Our target is a YraN family protein: MSDPPTQFSDPFYLRRFPTDRRKIGKAYEMQAEKYLADKGYRILERNYCGSHGEIDRIARAADGTIVFVEVKARRTLGWGSGGEAVDSAKRRHIRLTARAYIYEKGLSFNGSFRFDVILFEKGQLIHIENAF

Our starting nanobody, numbered sequentially along its chain, is: QVQLVESVGGLVQPGDSLRLSCAASGPTSNIYATAWFRQVPGKEREFVSHITRDGDTYYADSVEGRFTISRDSAKRTVYLQMNTLAPEDTAAYYCAAMEIRRDGPGILRATVSWGQGTLVTVSS

Computed backbone of the complex, before any changes:
Amino acid sequence: MSDPPTQFSDPFYLRRFPTDRRKIGKAYEMQAEKYLADKGYRILERNYCGSHGEIDRIARAADGTIVFVEVKARRTLGWGSGGEAVDSAKRRHIRLTARAYIYEKGLSFNGSFRFDVILFEKGQLIHIENAF
Amino acid sequence: QVQLVESVGGLVQPGDSLRLSCAASGPTSNIYATAWFRQVPGKEREFVSHITRDGDTYYADSVEGRFTISRDSAKRTVYLQMNTLAPEDTAAYYCAAMEIRRDGPGILRATVSWGQGTLVTVSS
């Protein structure tokens, strides 16, 4: 697996080269997917795209709950940073994209759904269930 | 499962103060942090403040200096003192508790419990 993004030391690198940021994000998404599979989740979608945005992973938990997962690299755990790892605009886009998924798959909107975040920080995977 | 109950909010005038409380019941030993969030109708919920088990506090820029979070561990209650209230502070306020436990080598699992919310209205 590739190392966390902090190994890229050029202070302007991400501003100039968004594609490299996406490669690093893909590595974390694959790690999150393996973690979810090891915990008994069934992966339903990878990088599901709707008109309002993208969801990194959509999975079914062991209890049947459909879980919409956002994957992020973070420096610290905390609500000021950890509980808002996904800003309000991104959360809105994830919710709208989740609704599109539910409609496309013919699922009941009264079904069991959950929004989770998986954070990566210095070799630590942090799975935040019911994050928003 | 931890259960959270917010106090009744209120209708206040600009410049007034109001204190909210969030009482926790059930198994509270794994609570890492308790936080306040707020939501204006039609917008996503936004972070206001949190207090960790060790007593560390953090505030959103928009409320720092005006709001104070505190905890009474004996009562299992977290408070949000809101001073110098302005119309832009009008929102539904939600209490949240983050529980954390180890879930394997290099793996932590956090679970967030949310309160039902309480309305604070600051008249314009």

Nothing here comes from a binding experiment; every structure and outcome is a prediction.

## Step 1: A110Q

We begin with A110Q, which is predicted to be harmful. The binder's Ala110, in CDR3, pairs its backbone with the target's His127 and Glu129 and rests against Ile128. With glutamine, no reliable complex emerges, so we can only infer that the longer side chain fits poorly beside this strand.

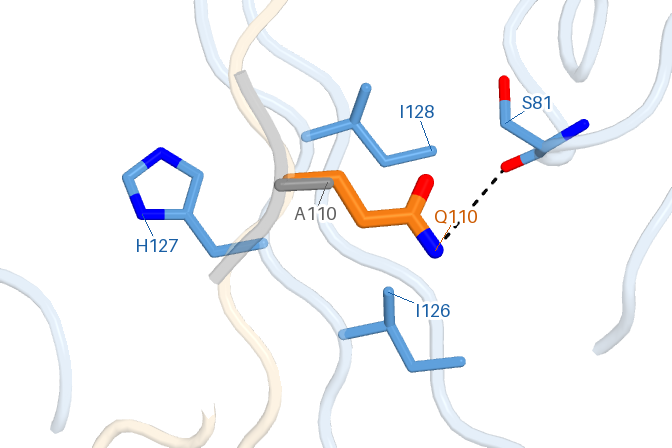
A110Q, with the old side chain gray, the new one orange, and target residues Ser81, Ile126, His127 and Ile128 blue. Here and below, any dashes link polar atoms that lie close in one sampled model; the discussion ignores those that don't recur across predictions.

## Step 2: T111R

Next door, T111R is predicted to be very helpful. The threonine only grazes the target's Glu129, whereas arginine forms a salt bridge with it. That pairing of charges probably outweighs the packing that the binder's Arg109 loses against the same glutamate. This design becomes the current lead.

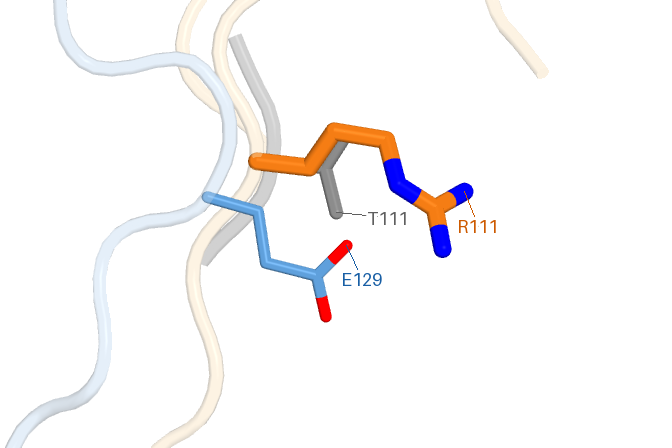
T111R beside the target's Glu129.

## Step 3: V112S

With V112S, the nanobody is predicted to bind far worse. Its Val112 lies against the target's Trp79 and Ala131, with backbone hydrogen bonds to Glu129 and Asn130. Serine keeps only glancing contact, and the binder shifts, taking its Ala35 and Phe37 off the tryptophan. Valine's nonpolar branches seem to hold this stretch in place.

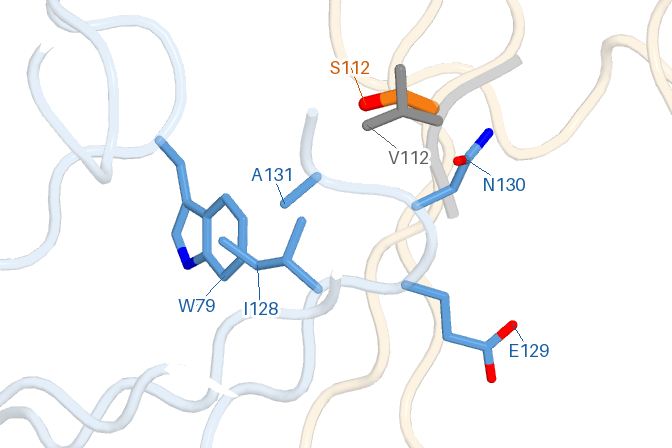
V112S among target residues Trp79, Glu129, Asn130 and Ala131.

## Step 4: M98K

The replacement M98K is predicted to be very harmful. Met98, in CDR3, leans on the target's Trp79. Lysine does too, and even adds a hydrogen bond to the backbone of the target's Leu77. So why the drop? Perhaps partly burying a charge costs more than that bond repays. The binder's Glu44 also loses its packing against the target's Arg91.

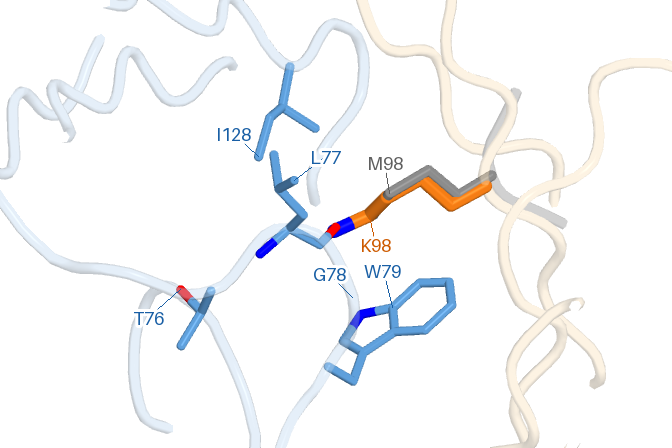
M98K near the target's Leu77 and Trp79.

## Step 5: A33G/H50I

Together, A33G/H50I are predicted to be harmful. Ala33 in CDR1 and His50 in CDR2 both touch the target's Trp79, and the histidine hydrogen-bonds to the backbone of its neighbor Gly80. These contacts disappear, and the binder's Phe47 leaves the tryptophan too. We cannot tell which replacement matters more.

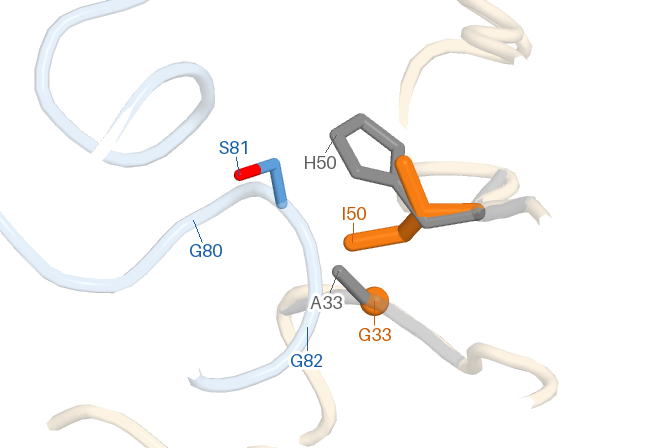
A33G/H50I near the target's Gly80, Ser81 and Gly82, with the old binder overlaid on the new pose.

## Step 6: I107L/A110P

The pair I107L/A110P is predicted to bind much worse. In the current lead, Ile107 meets the target's Tyr35 and Ala110 pairs with the target strand; the variant cannot be placed with confidence. Proline lacks the amide hydrogen that such pairing uses, making it a plausible culprit, though this step does not isolate it.

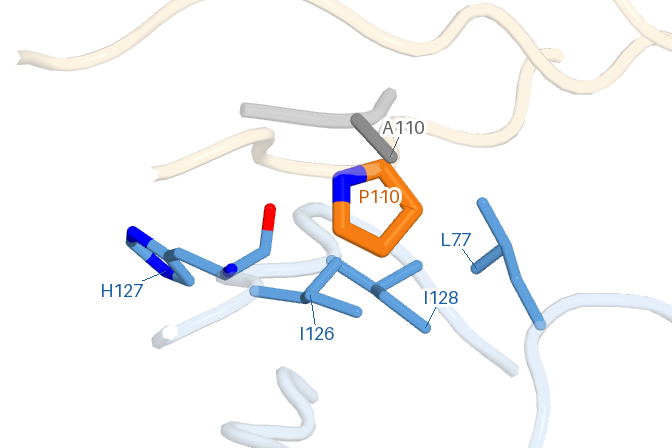
A110P overlaid on the earlier design's pose, by the target's Leu77, Ile126, His127 and Ile128.

## Step 7: A110T

Now take A110T, predicted to be very harmful. Threonine keeps the backbone pairing and adds a hydrogen bond to the backbone of the target's His127, but loses alanine's fit against Ile128. Farther away, the binder's His50 and Tyr58 lose contacts around the target's Gly80. Alongside the glutamine result, this suggests room for little more than a methyl group.

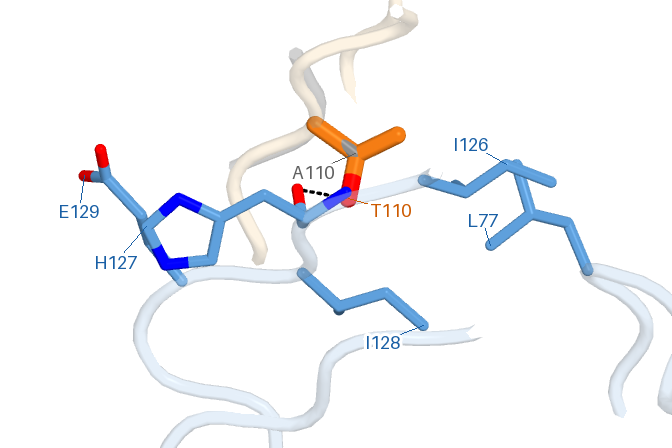
A110T by the target's His127, Ile128 and Glu129, with the old binder overlaid on the new pose.

## Step 8: V112L

The V112L variant is predicted to bind far worse. Leucine still reaches the target's Ala131, but gives up Trp79 and the backbone bonds to Glu129 and Asn130. The binder's Trp114 also loses its bond to that asparagine. Recall the serine: this site apparently needs valine's compact shape as well as its nonpolar character.

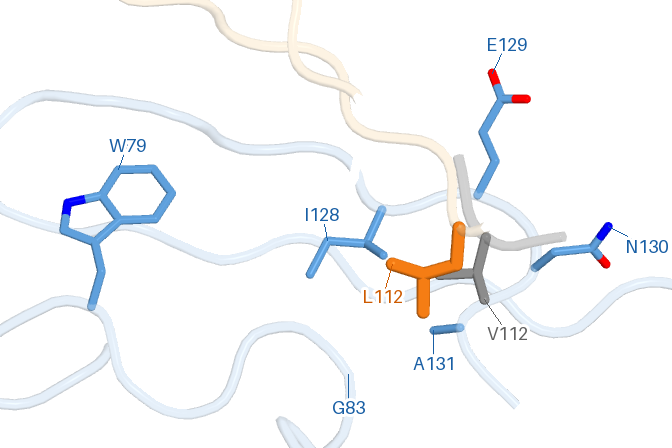
V112L with the target's Trp79, Glu129, Asn130 and Ala131.

## Step 9: G106M/L108I

G106M/L108I is predicted to be helpful. Both CDR3 positions keep their backbone bonds to the target strand. Methionine adds packing against the target's Gly123, while isoleucine holds on to Ile126 and lets go of Gln124.

Elsewhere, the binder's Arg109 gains a hydrogen bond to the target's Tyr35, and its Glu44 meets the target's Ser88, although its His50 and Tyr58 give up some contact. The added packing may explain the gain, but neither replacement earns the credit alone. Both join the current lead.

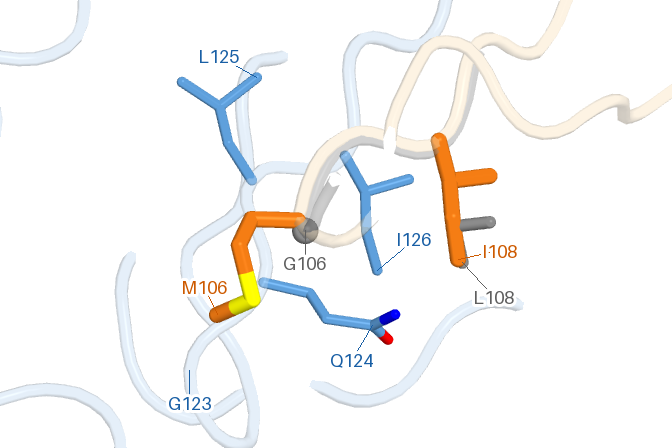
G106M/L108I along target residues Gly123 to Ile126.

## Step 10: I107L/I108F

With I107L/I108F, the design is predicted to bind worse. Leucine keeps the target's Tyr35 and adds Leu125, and phenylalanine adds the target's Gln124 with the strand pairing intact. Yet the binder's Arg109 loses its bond to Tyr35, and its Phe47 slips off the target's Glu84. Extra local packing may come at the expense of the wider fit.

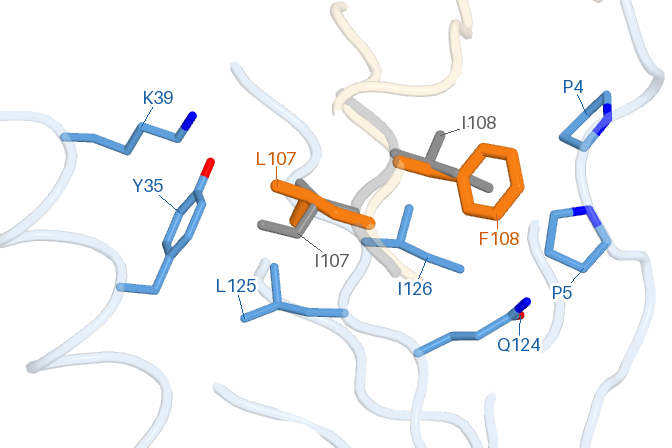
I107L/I108F near the target's Tyr35, Gln124, Leu125 and Ile126.

## Step 11: Y58K

Over in CDR2, Y58K is predicted to be helpful. Tyrosine only brushes the target's Ser81 and Gly82, and lysine is just as peripheral, near Trp79 and Gly80. The binder even loses Phe47's packing against the target's Glu84 and His50's bond to the backbone of the target's Trp79. The contacts do not explain this gain. We carry Lys58 forward in the current lead.

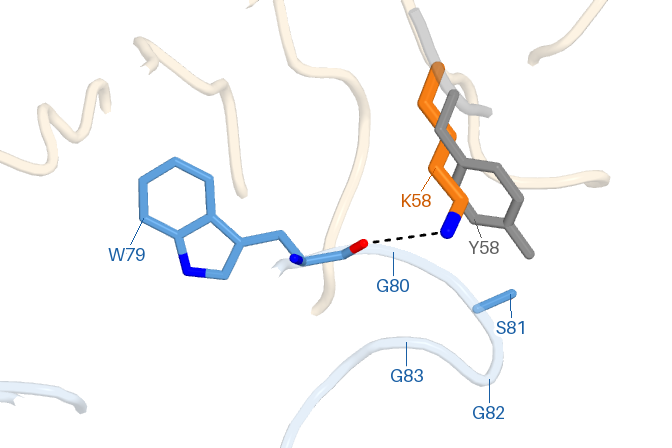
Y58K beside target residues Trp79 to Gly83.

## Step 12: A35I

In CDR1, A35I is predicted to be harmful. Alanine sits against the target's Trp79, whereas isoleucine merely skims Ser81. The nanobody shifts, and its Ala33, Phe37 and Phe47 all lose the tryptophan. The larger side chain probably takes up space that the ring needs.

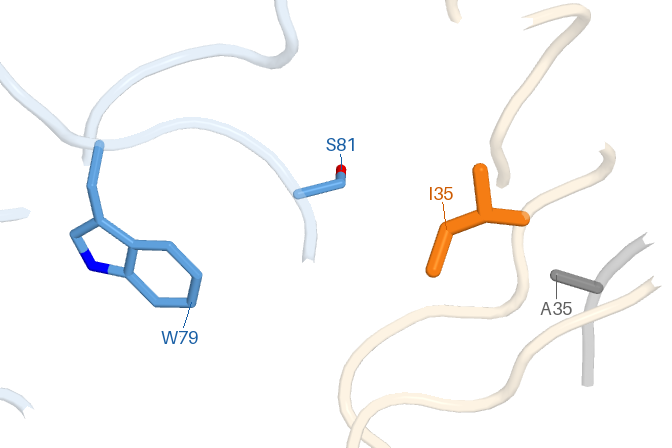
A35I with the target's Trp79 and Ser81.

## Step 13: P105S

P105S is predicted to be harmless, with about the same result as the current lead. Either residue makes only passing contact with the target's Gln124, so this CDR3 side chain seems to contribute little. The current lead keeps its proline.

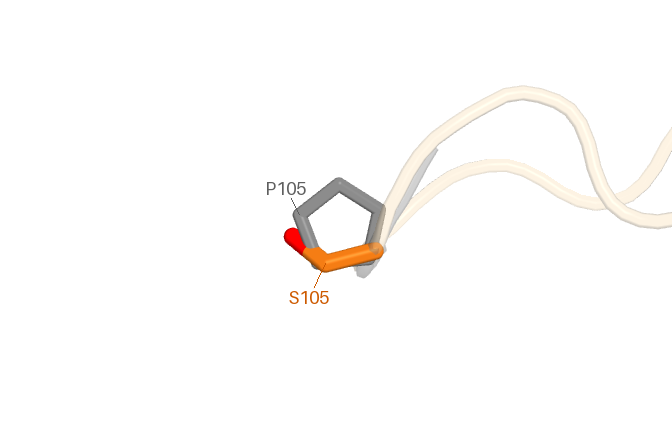
P105S, with no target residue close enough to be drawn.

## Step 14: A33M/R111Y

The combination A33M/R111Y is predicted to bind much worse. It replaces an alanine touching the target's Trp79 and the arginine paired with the target's Glu129, and yields no dependable structure of the complex. Crowding at the tryptophan and loss of the positive charge are both reasonable suspects, but we cannot separate them.

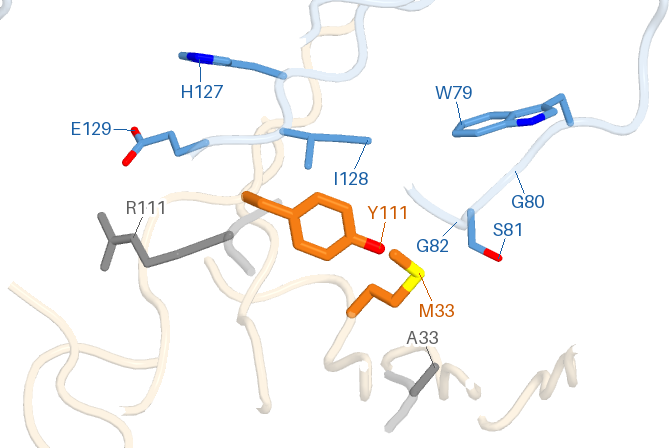
A33M/R111Y with target residues including Trp79 and Glu129.

## Step 15: M98W

Consider M98W, which is predicted to be very harmful. Methionine now contacts the target's Leu77 and Trp79. The new ring touches Trp79 and Gly82 instead, while the binder's Ala35, Phe37 and Phe47 lose their hold on the target's tryptophan. Together with the lysine result, this points to a need for something flexible and uncharged.

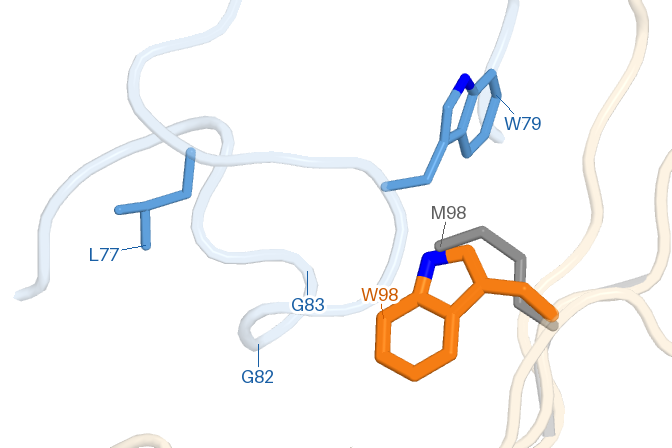
M98W among the target's Leu77, Trp79, Gly82 and Gly83.

## Step 16: I100F

With I100F, the nanobody is predicted to bind worse. Its Ile100, in CDR3, lightly touches the target's Leu77, and phenylalanine finds no lasting contact. So small a loss offers only a weak explanation.

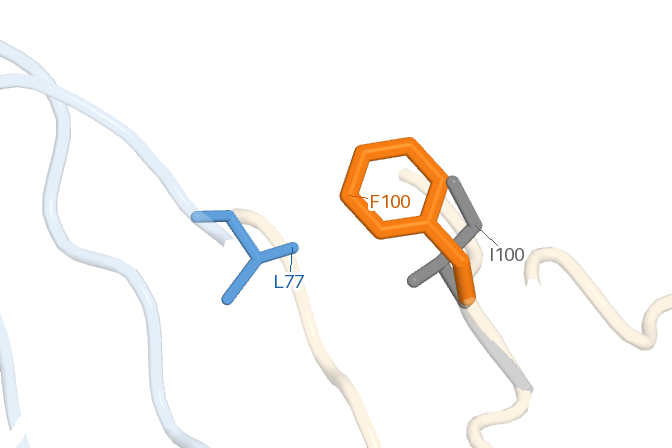
I100F near the target's Leu77.

## Step 17: A96K

A96K is predicted to be very harmful. Ala96, at the base of CDR3, lies against the target's Trp79; lysine meets Gly82 instead. The binder's Ile100 picks up the tryptophan, but its Ala33, Ala35 and Phe37 lose it. A long, charged side chain likely disrupts this nonpolar pocket.

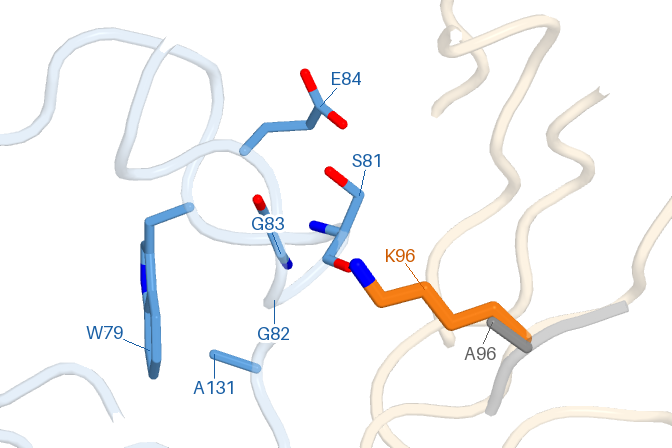
A96K with target residues including Trp79, Gly82 and Glu84.

## What this target wants

The best design carries Y58K/G106M/L108I/T111R. It is predicted to bind far better than the start, through a confidently modelled interface.

Here is its sequence: QVQLVESVGGLVQPGDSLRLSCAASGPTSNIYATAWFRQVPGKEREFVSHITRDGDTKYADSVEGRFTISRDSAKRTVYLQMNTLAPEDTAAYYCAAMEIRRDGPMIIRARVSWGQGTLVTVSS

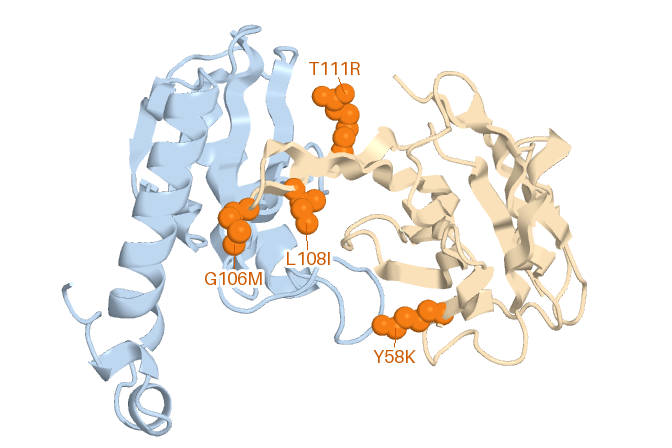
The whole final complex, with the target pale blue, the binder pale orange, and side chains that differ from the start as orange spheres.

So what do the predictions favor? First, a pocket for the target's Trp79, lined by the binder's Ala33, Ala35, Phe37, Phe47, His50, Ala96, Met98 and Val112. They favor small side chains at 35 and 96, flexible methionine at 98 and compact valine at 112. Added bulk or charge here fares poorly, as does stripping the lining away.

Second, they favor a CDR3 whose backbone pairs with the target's Leu125, His127 and Glu129, through binder positions 106, 108, 110 and 112. Methionine at 106 and isoleucine at 108 do well together, and alanine beats everything tried at 110.

Third, they favor complementary charges around that core. The clearest case is the binder's Arg111 against the target's Glu129. The binder's Glu44, Asp103 and Arg109 also form salt bridges, with the target's Arg95, Lys39 and Glu129 respectively, though no step tests them.

Above all, the predictions argue against buying a new local contact at the cost of the tryptophan pocket or the fit along the strand.